Scientist: The target is a glutaredoxin from Atlauavirus, and the binder is an antibody Fv, numbered sequentially along each chain.

Target: MYTLYSKLNCSHCKAIENVFDLKNIPYTKKTLGLDFTKVEFMEQFGRTTFPRVVSNEGVVLGGASETVKILKEQGIL

Starting design: VH: EVQLVQSGAELKKPGESLKISCKASGYTSDKALNVWVRQMPGEGLEWMGSILQEFDVDRYSLSFEGRVTFSVDKSTTTAYLQWSSLKVSDSAIYYCARIVEDSDDVDTDIPWGQGTLVTVSS VL: DIVMTQSPSSLSASVGDRVTITCRASQSVGDKVNWYQQKPGKAPKVLIYAASKLQSGIPSRFSGSGSGSHFTLTISSLQPEDFATYYCQEFRLKGDHTFGQGTKVEIK

Co-folded model of the target and the binder:
Amino acid sequence: MYTLYSKLNCSHCKAIENVFDLKNIPYTKKTLGLDFTKVEFMEQFGRTTFPRVVSNEGVVLGGASETVKILKEQGIL
Amino acid sequence: EVQLVQSGAELKKPGESLKISCKASGYTSDKALNVWVRQMPGEGLEWMGSILQEFDVDRYSLSFEGRVTFSVDKSTTTAYLQWSSLKVSDSAIYYCARIVEDSDDVDTDIPWGQGTLVTVSS
Amino acid sequence: DIVMTQSPSSLSASVGDRVTITCRASQSVGDKVNWYQQKPGKAPKVLIYAASKLQSGIPSRFSGSGSGSHFTLTISSLQPEDFATYYCQEFRLKGDHTFGQGTKVEIK
């Protein structure tokens, strides 16, 4: 179970959602302004961009491209 | 407008390999889902699987997993469908389609290729 | 594992008739159903997407309705050029993109 930290109108967020959906990878999406604030995001991840993907174990995988690379290396994609 | 042009008809023998192509032209998005569909003679449409262009992430229908391989060349915007060892039962028309899941576009076309006839006989 | 079941498998109708084709999904697909027309020797053409939205360039005599697991395609006044086979398809990225078995419409 992955957690996707996203925002509205975010093409990279949509890209990783499409990957998870196509491969039937379970995830929870959290949306800026609905599920967390910008301050909370910066406290958790630092100054960075959307999306951020976090594993069930709490490991930050990164954005869309980094997540795909890691999951392919792990054989999950 | 996006147009899909597929490679020409193929006449093959059992056991041979084959790679057919589906080239997109016009304005295209790297967020495209490239879809492959089989139609056996006199039968309906059958989804074979799909590949997301942006990350080369694919999913095969259960019936086709292990039987075919999808790939995409981003530089030419061309999707490929490949067999390592054809069977007579692979004789069919193969269609490609291209779907963009990127935008809130209200008038989204779903272009289809013209089809590629594959005939496998001894 | 979504099965899309169309009804009827075929029908004959006269020009001007109202034609209704149904499609039932084995589980809920929300509004993620497309309808296609296919003429002999031609690639399929999208008529309706997202259950009820008319594809650009498609005549207004075609309409779609439904959500969840029951969907319909309606041709309000059948024309000679509507002789074709019609397919429904569930179209969720998580789904199997399964097509119905098709409905052949013959003009009497």
């Amino acid at each position: 179970m992955y957690t996707l930290y996203s925002k509205l109108n975010c093409s990279h967020c949509k890209a990783i959602e499409n990957v998870f959906d196509l491969k039937n990878i379970p995830y929870t999406k959290k949306t800026l302004g609905l599920d967390f604030t910008k301050v909370e995001f910066m406290e958790q991840f630092g100054r960075t961009t959307f999306p951020r993907v976090v594993s069930n174990e709490g490991v930050v995988l990164g954005g869309a491209s980094e997540t795909v690379k890691i999951l392919k290396e792990q054989g999950i994609l | 407008e996006v147009q899909l042009v597929q490679s020409g008809a193929e006449l093959k023998k059992p056991g041979e390999s084959l790679k057919i192509s589906c080239k997109a032209s016009g304005y295209t998005s790297d967020k495209a889902l490239n879809v492959w569909v089989r139609q056996m003679p006199g039968e309906g449409l059958e989804w074979m699987g799909s590949i997301l262009q942006e990350f080369d992430v694919d999913r095969y229908s259960l019936s086709f997993e292990g039987r075919v391989t999808f790939s995409v060349d981003k530089s030419t915007t061309t999707a490929y469908l490949q067999w390592s060892s054809l069977k007579v039962s692979d004789s069919a028309i193969y269609y490609c389609a291209r779907i963009v899941e990127d935008s809130d576009d209200v008038d989204t076309d779903i272009p289809w290729g013209q089809g590629t006839l594959v005939t496998v006989s001894s | 594992d979504i099965v899309m079941t169309q009804s009827p498998s075929s029908l004959s109708a006269s020009v001007g008739d109202r034609v209704t084709i149904t499609c039932r999904a084995s589980q809920s697909v929300g509004d993620k159903v497309n309808w296609y027309q296919q003429k002999p020797g031609k690639a399929p053409k999208v008529l309706i997407y997202a259950a009820s939205k008319l594809q650009s360039g498609i005549p207004s005599r075609f309409s779609g309705s439904g959500s969840g697991s029951h969907f319909t395609l309606t041709i309000s006044s059948l024309q000679p050029e509507d002789f074709a086979t019609y397919y429904c398809q569930e179209f969720r990225l998580k789904g199997d993109h399964t097509f119905g078995q098709g409905t052949k419409v013959e003009i009497k």

How does it sit?

Colleague: All structures and binding outcomes here are computed, with no measured affinities behind them. Heavy-chain CDR-H2 lies across the target's helical Ala15, Asn18, Val19 and Leu22, reaching Lys23, Val68 and Lys72. Light-chain CDR-L3 meets target Asn18 and Asp21.

Scientist: Heavy-chain Arg59 rests on target Leu22 and hydrogen-bonds to its backbone. Light-chain Leu93 touches target Asn18 and Asp21, and Lys94 forms a salt bridge with Asp21. Suppose I claim that heavy-chain Arg59Tyr with light-chain Leu93Val and Lys94Tyr binds about as well as the start. True or false?

Colleague: False; predicted binding is far worse, with no reliable placement on the target. Losing the charge paired with Asp21 may contribute.

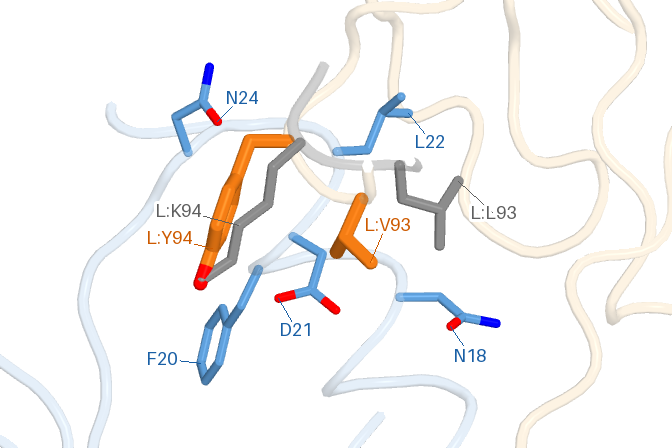
Light-chain Leu93Val and Lys94Tyr overlaid on the earlier pose near target Asn18 and Asp21, with old side chains gray, new ones orange and target residues blue. The close-ups each come from a single predicted structure, whose polar contacts are dashed; a bond that most other predictions lack is treated as absent in the text.

Scientist: Heavy-chain Leu33 and Arg59 touch target Leu22, while Leu52 covers Asn18, Val19 and Leu22. Do Leu33Phe, Leu52Val and Arg59Gly disrupt association?

Colleague: No, predicted association is about unchanged, so the start stays. Phe33 meets target Asn18, Val52 keeps Asn18 and Val19, and Gly59 only grazes Leu22. Heavy-chain Trp47 and Ser50 now contact Leu22, perhaps compensating.

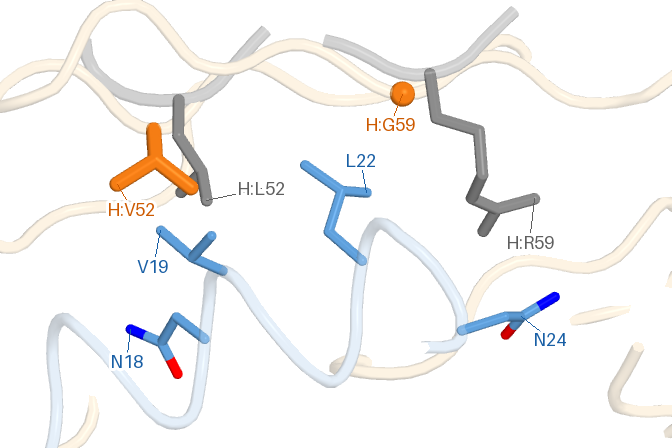
Heavy-chain Leu52Val and Arg59Gly near target Asn18, Val19 and Leu22.

Scientist: Heavy-chain Asp56 grazes target Lys72, Asp102 has no steady contact, and light-chain Leu93 touches Asn18 and Asp21. Is it true that heavy-chain Asp56Gly and Asp102Asn with light-chain Leu93Phe leave binding unaffected?

Colleague: No, predicted binding drops. Gly56 and Asn102 have no lasting contacts, and Phe93 keeps target Asn18 but loses Asp21. A rigid ring may fit there less well than leucine.

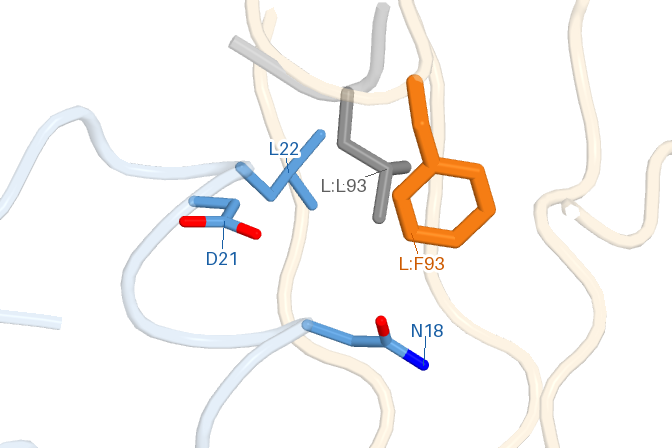
Light-chain Leu93Phe near target Asn18, Asp21 and Leu22.

Scientist: Would heavy-chain Leu52Gln and Asp58Leu with light-chain Leu93Asn hurt? Both leucines touch target Asn18, and Asp58 makes a backbone hydrogen bond to Lys23.

Colleague: Yes, they're predicted to hurt badly, leaving the pose uncertain. Polar amides may be poor replacements for leucines beside the target's hydrophobic Val19 and Leu22.

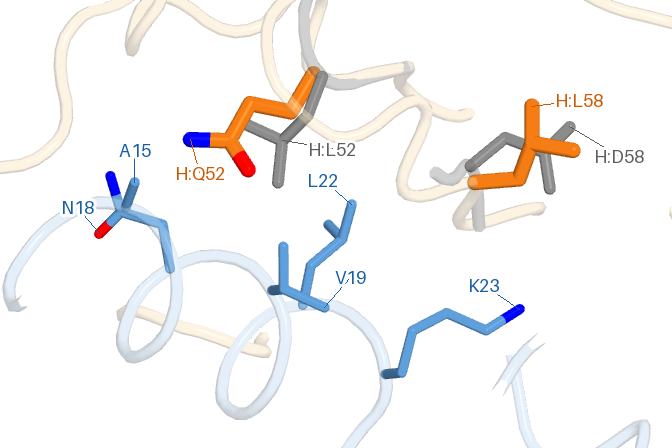
Heavy-chain Leu52Gln and Asp58Leu overlaid on the earlier pose near target Val19, Leu22 and Lys23.

Scientist: Heavy-chain Asp102 sits clear of the target, and light-chain Lys94 pairs with Asp21. I claim Asp102Lys with Lys94Arg binds about equally. True or false?

Colleague: False; it's predicted to bind better and becomes the best design so far. Arg94 keeps the salt bridge, touches target Asn24 and hydrogen-bonds to the backbone of Ile25. Its broad guanidinium group can serve several partners, a plausible source of the gain. Lys102 makes no steady contact, though it could matter indirectly.

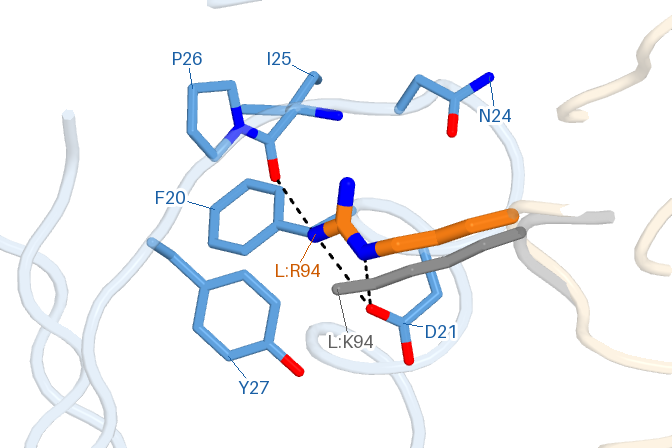
Light-chain Lys94Arg near target Asp21, Asn24 and Ile25.

Scientist: Light-chain Leu93 now touches target Asn18, Asp21 and Leu22, beside Arg94's network. Do Leu93Arg and Arg94Tyr disrupt association?

Colleague: Yes, severely in the prediction. Arg93 takes over the salt bridge to target Asp21 and touches Tyr27, but leaves Asn18 and Leu22. Tyr94 merely brushes Asn24. A salt bridge from the neighboring position apparently cannot replace the whole arrangement.

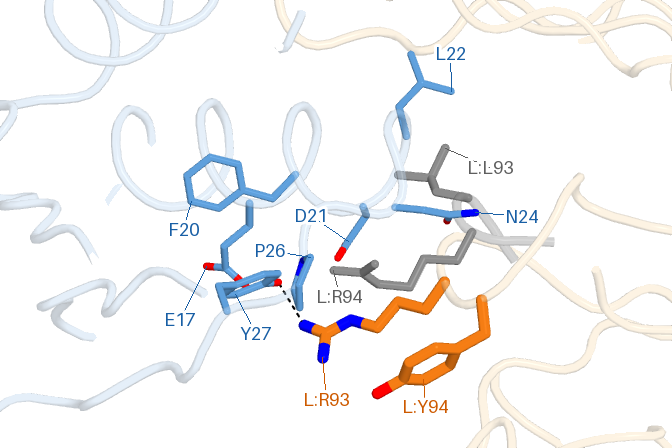
Light-chain Leu93Arg and Arg94Tyr near target Asp21, Asn24 and Tyr27.

Scientist: Heavy-chain Lys31 touches target Ser11, Leu52 covers Asn18, Val19 and Leu22, and Phe55 contacts Val19, Ala64, Ser65 and Val68. Is binding unaffected by Lys31His, Leu52His and Phe55Tyr?

Colleague: No, it's expected to drop. His31 moves to target Lys14, Ala15 and Asn18, and Tyr55 exchanges Ala64 for Ala15. His52 retains only Val19, so poorer coverage of the helix may be responsible. Heavy-chain Glu101 also approaches target Asp21, bringing like charges together.

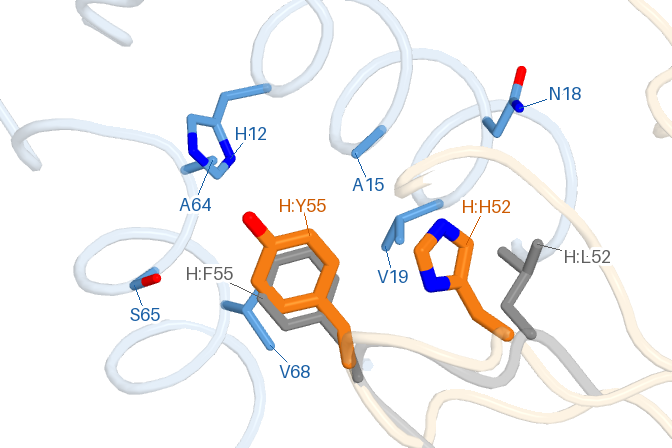
Heavy-chain Phe55Tyr and Leu52His near target Asn18, Val19 and Val68.

Scientist: Heavy-chain Leu33 and Asp104 skim target Leu22 and Asn9, respectively, while light-chain Arg94 pairs with Asp21. Would Leu33Arg, Asp104Glu and Arg94Glu hurt?

Colleague: Yes, predicted binding falls sharply, and no dependable pose emerges. Glu94 would put a negative charge beside target Asp21, probably turning attraction into repulsion.

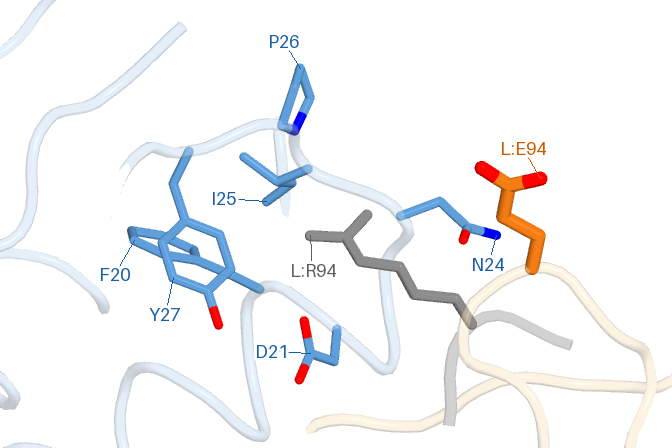
Light-chain Arg94Glu overlaid on the earlier pose near target Asp21, Asn24 and Ile25.

Scientist: Heavy-chain Glu54 brushes target His12 and Ala15, Phe55 sits against Val19 and Val68, and light-chain Arg94 reaches Asp21 and Ile25. Glu54Phe, Phe55Leu and Arg94Asn together bind about like the best design so far: true or false?

Colleague: False; modelled binding is far worse. Phe54 settles against target His12 and Ala15, and Leu55 keeps Val19 and Val68 but loses Ser65. Short, neutral Asn94 touches Asp21 without the salt bridge or the Ile25 bond, which likely outweighs the added packing.

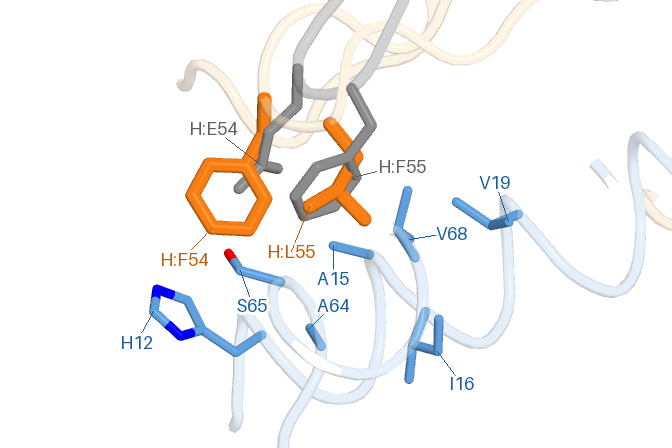
Heavy-chain Phe55Leu and Glu54Phe near target His12, Ala15, Val19 and Val68.

Scientist: Heavy-chain Leu52 covers target Asn18, Val19 and Leu22, Asp56 grazes Lys72, and light-chain Val29 has no steady contact. Do Leu52Ile, Asp56Glu and Val29Ile disrupt association?

Colleague: No, predicted association improves, making this the best design so far. The mutated positions keep essentially the same contacts, while heavy-chain Phe55 regains target Ala15. Isoleucine's branching might seat CDR-H2 more snugly, but the contacts don't clearly explain the gain.

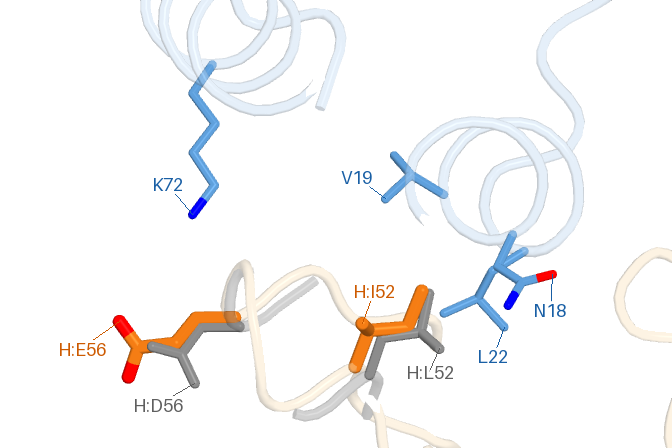
Heavy-chain Leu52Ile and Asp56Glu near target Asn18, Val19, Leu22 and Lys72.

Scientist: Heavy-chain Phe55 lies among target Ala15, Val19 and Val68, and light-chain Arg94 engages Asp21. Is it true that Phe55Asn and Arg94Pro leave binding alone?

Colleague: No, computed binding drops steeply, and the placement becomes unreliable. Asparagine probably covers that hydrophobic patch poorly, while proline removes the charge and constrains the loop.

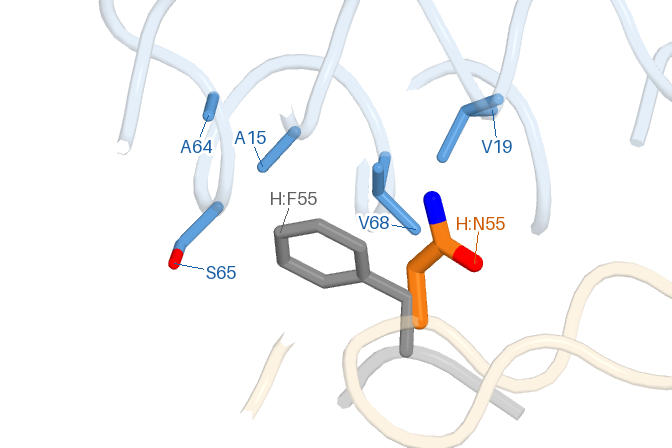
Heavy-chain Phe55Asn overlaid on the earlier pose near target Ala15, Val19 and Val68.

Scientist: Would heavy-chain Phe55Leu and Arg59Ser with light-chain Arg94Met hurt? Those positions contact target Val68, Leu22 and Asp21, respectively.

Colleague: Yes, they're predicted to hurt greatly, with no trustworthy pose. Methionine is long but cannot form a salt bridge. I suspect that more than Ser59, since glycine there was tolerated alongside other mutations.

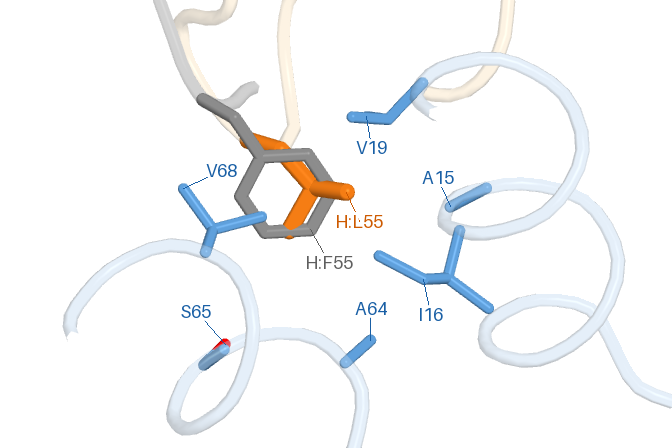
Heavy-chain Phe55Leu near target Ala15, Val19 and Val68.

Scientist: Heavy-chain Glu56 skims target Lys72, Asp58 bonds through its backbone to Lys23, and Arg59 holds Leu22. I claim Glu56Ala, Asp58Leu and Arg59Trp leave binding about equal. True or false?

Colleague: False; predicted binding is far worse, and the pose is unresolved. Acidic groups disappear near target lysines, and bulky tryptophan may crowd Leu22, though these effects can't be separated.

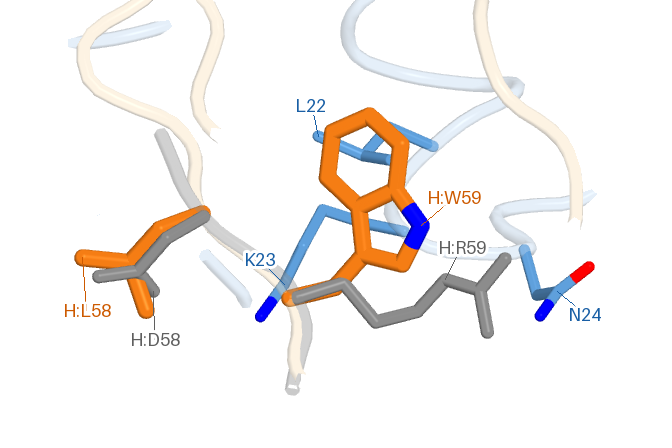
Heavy-chain Arg59Trp and Asp58Leu overlaid on the earlier pose near target Leu22 and Lys23.

Scientist: Do heavy-chain Phe55Trp and Asp58Tyr with light-chain Arg94Tyr disrupt association? The current residues meet target Val19, Lys23 and Asp21, respectively.

Colleague: Yes, predicted association is much weaker, without a credible pose. Tyr94 again removes the positive charge, and the larger heavy-chain side chains may be hard to accommodate.

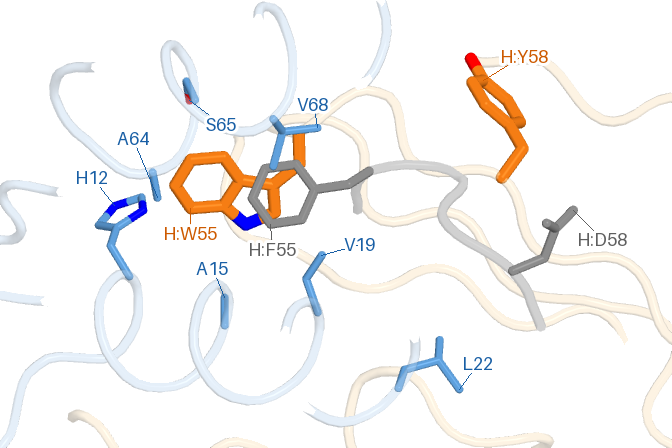
Heavy-chain Phe55Trp and Asp58Tyr near target Val19, Leu22 and Val68.

Scientist: Heavy-chain Phe55 covers target Val19 and Val68, Asp104 brushes Lys14, and light-chain Arg94 pairs with Asp21. Is binding unaffected by Phe55Ile, Asp104Val and Arg94Leu?

Colleague: No, it's predicted to fall a long way, with no settled placement. Leucine offers target Asp21 and the Ile25 backbone no polar partner, which could obscure whether Ile55 fits.

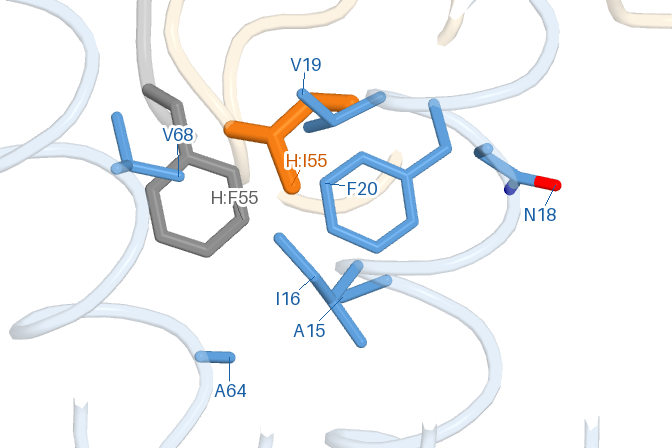
Heavy-chain Phe55Ile overlaid on the earlier pose near target Ala15, Val19 and Val68.

Scientist: Heavy-chain Glu101, in CDR-H3, grazes target Lys14 and Asn18. Heavy-chain Asn34 and light-chain Arg92 make no steady contact. Would Asn34Ile, Glu101Leu and Arg92Asn hurt?

Colleague: No, they're predicted to help, and this becomes the best design so far. Leu101 rests against target Asn18, while Ile34 and Asn92 stay off the target. Heavy-chain Lys31 loses Ser11, and Phe55 loses Ala64. Trading a loosely engaged charge for packing may help, although indirect effects of the other mutations remain possible.

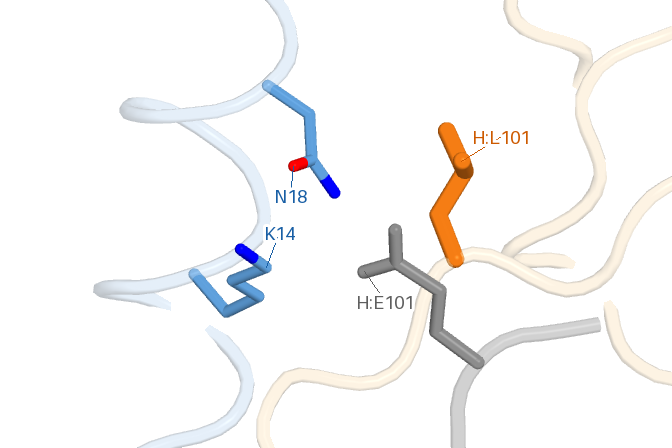
Heavy-chain Glu101Leu near target Lys14 and Asn18.

Scientist: Heavy-chain Asp58 bonds to target Lys23, and Arg59 to Leu22's backbone. Asp58Trp with Arg59Val binds about equally: true or false?

Colleague: False; it's computed to bind far worse. Trp58 keeps the backbone bond, and Val59 touches target Leu22 and Lys23 but loses its hydrogen bond. Light-chain Leu93 also leaves Asn18 and Leu22. Since the Gly59 design managed without that bond, I suspect a wider disturbance of the fit.

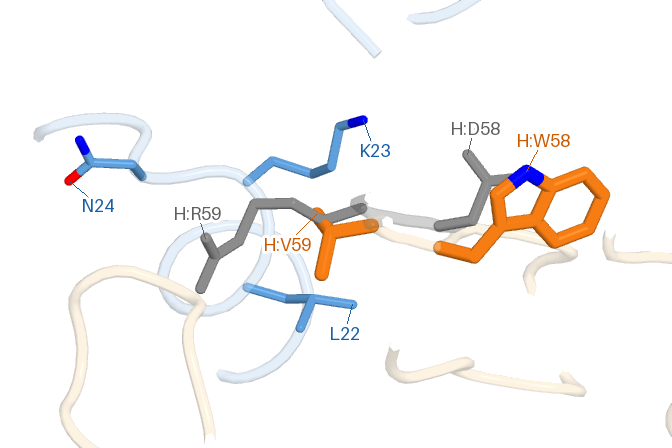
Heavy-chain Arg59Val and Asp58Trp near target Leu22 and Lys23.

Scientist: Heavy-chain Ile52 covers target Asn18, Val19 and Leu22, Phe55 touches Ala15, Val19, Ser65 and Val68, and Asp58 bonds to Lys23. Do Ile52Tyr, Phe55Met and Asp58Gln disrupt association?

Colleague: No, predicted association is about the same, so these aren't kept. Tyr52 loses target Leu22 but gains Ala15 and a hydrogen bond to Asn18. Flexible Met55 covers Val19, Ala64 and Val68, and Gln58 preserves the backbone bond. Heavy-chain Lys31 also engages Ser11, so gains may balance losses.

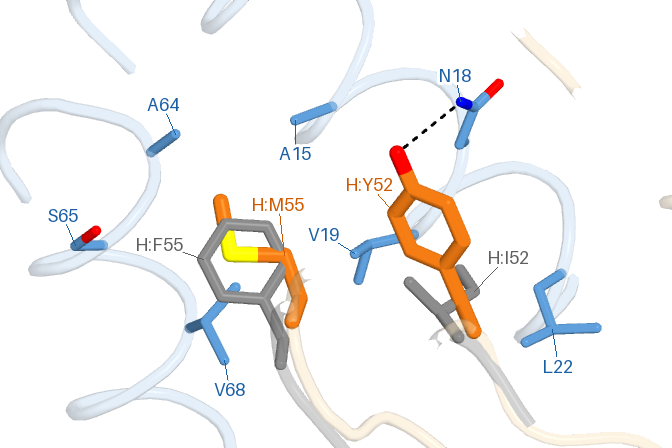
Heavy-chain Phe55Met and Ile52Tyr near target Asn18, Val19 and Val68.

Scientist: Which design is best overall?

Colleague: The one carrying heavy-chain Asn34Ile, Leu52Ile, Asp56Glu, Glu101Leu and Asp102Lys, with light-chain Val29Ile, Arg92Asn and Lys94Arg. It's predicted to bind far better than the start, with a confidently modelled interface.

Final design: VH: EVQLVQSGAELKKPGESLKISCKASGYTSDKALIVWVRQMPGEGLEWMGSIIQEFEVDRYSLSFEGRVTFSVDKSTTTAYLQWSSLKVSDSAIYYCARIVLKSDDVDTDIPWGQGTLVTVSS VL: DIVMTQSPSSLSASVGDRVTITCRASQSIGDKVNWYQQKPGKAPKVLIYAASKLQSGIPSRFSGSGSGSHFTLTISSLQPEDFATYYCQEFNLRGDHTFGQGTKVEIK

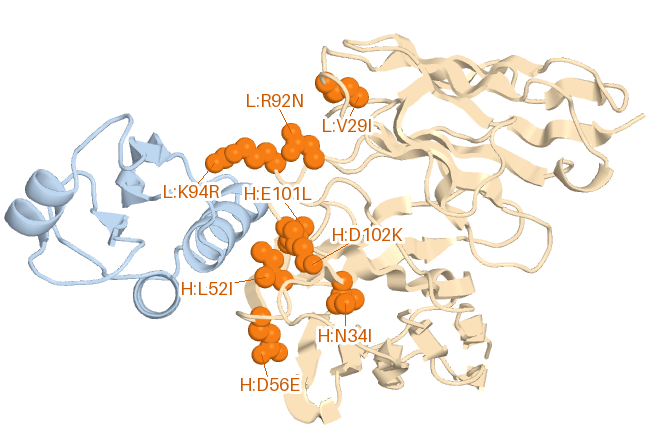
The final complex, with the target pale blue, the binder pale orange and side chains that differ from the start as orange spheres.

Scientist: What does this target want from a binder?

Colleague: Mutations always came in groups, so individual preferences are inferences. The predictions favor arginine at light-chain 94, pairing with target Asp21 and reaching Asn24 and the Ile25 backbone, with leucine beside it at 93.

On the heavy chain, they favor hydrophobic cover for target Asn18, Val19, Leu22 and Val68, supplied by Ile52, Phe55, Val57 and Leu101. Tyr52 and Met55 were tolerated together with Gln58. Backbone hydrogen bonds from positions 55 and 56 to target Lys72, and from 58 to Lys23, complete the contact, along with Arg59's bond to Leu22.

The predictions argue against neutral or acidic residues at light-chain 94, replacing light-chain Leu93, and leucine or aromatic side chains at heavy-chain 58, where aspartate or glutamine fared better.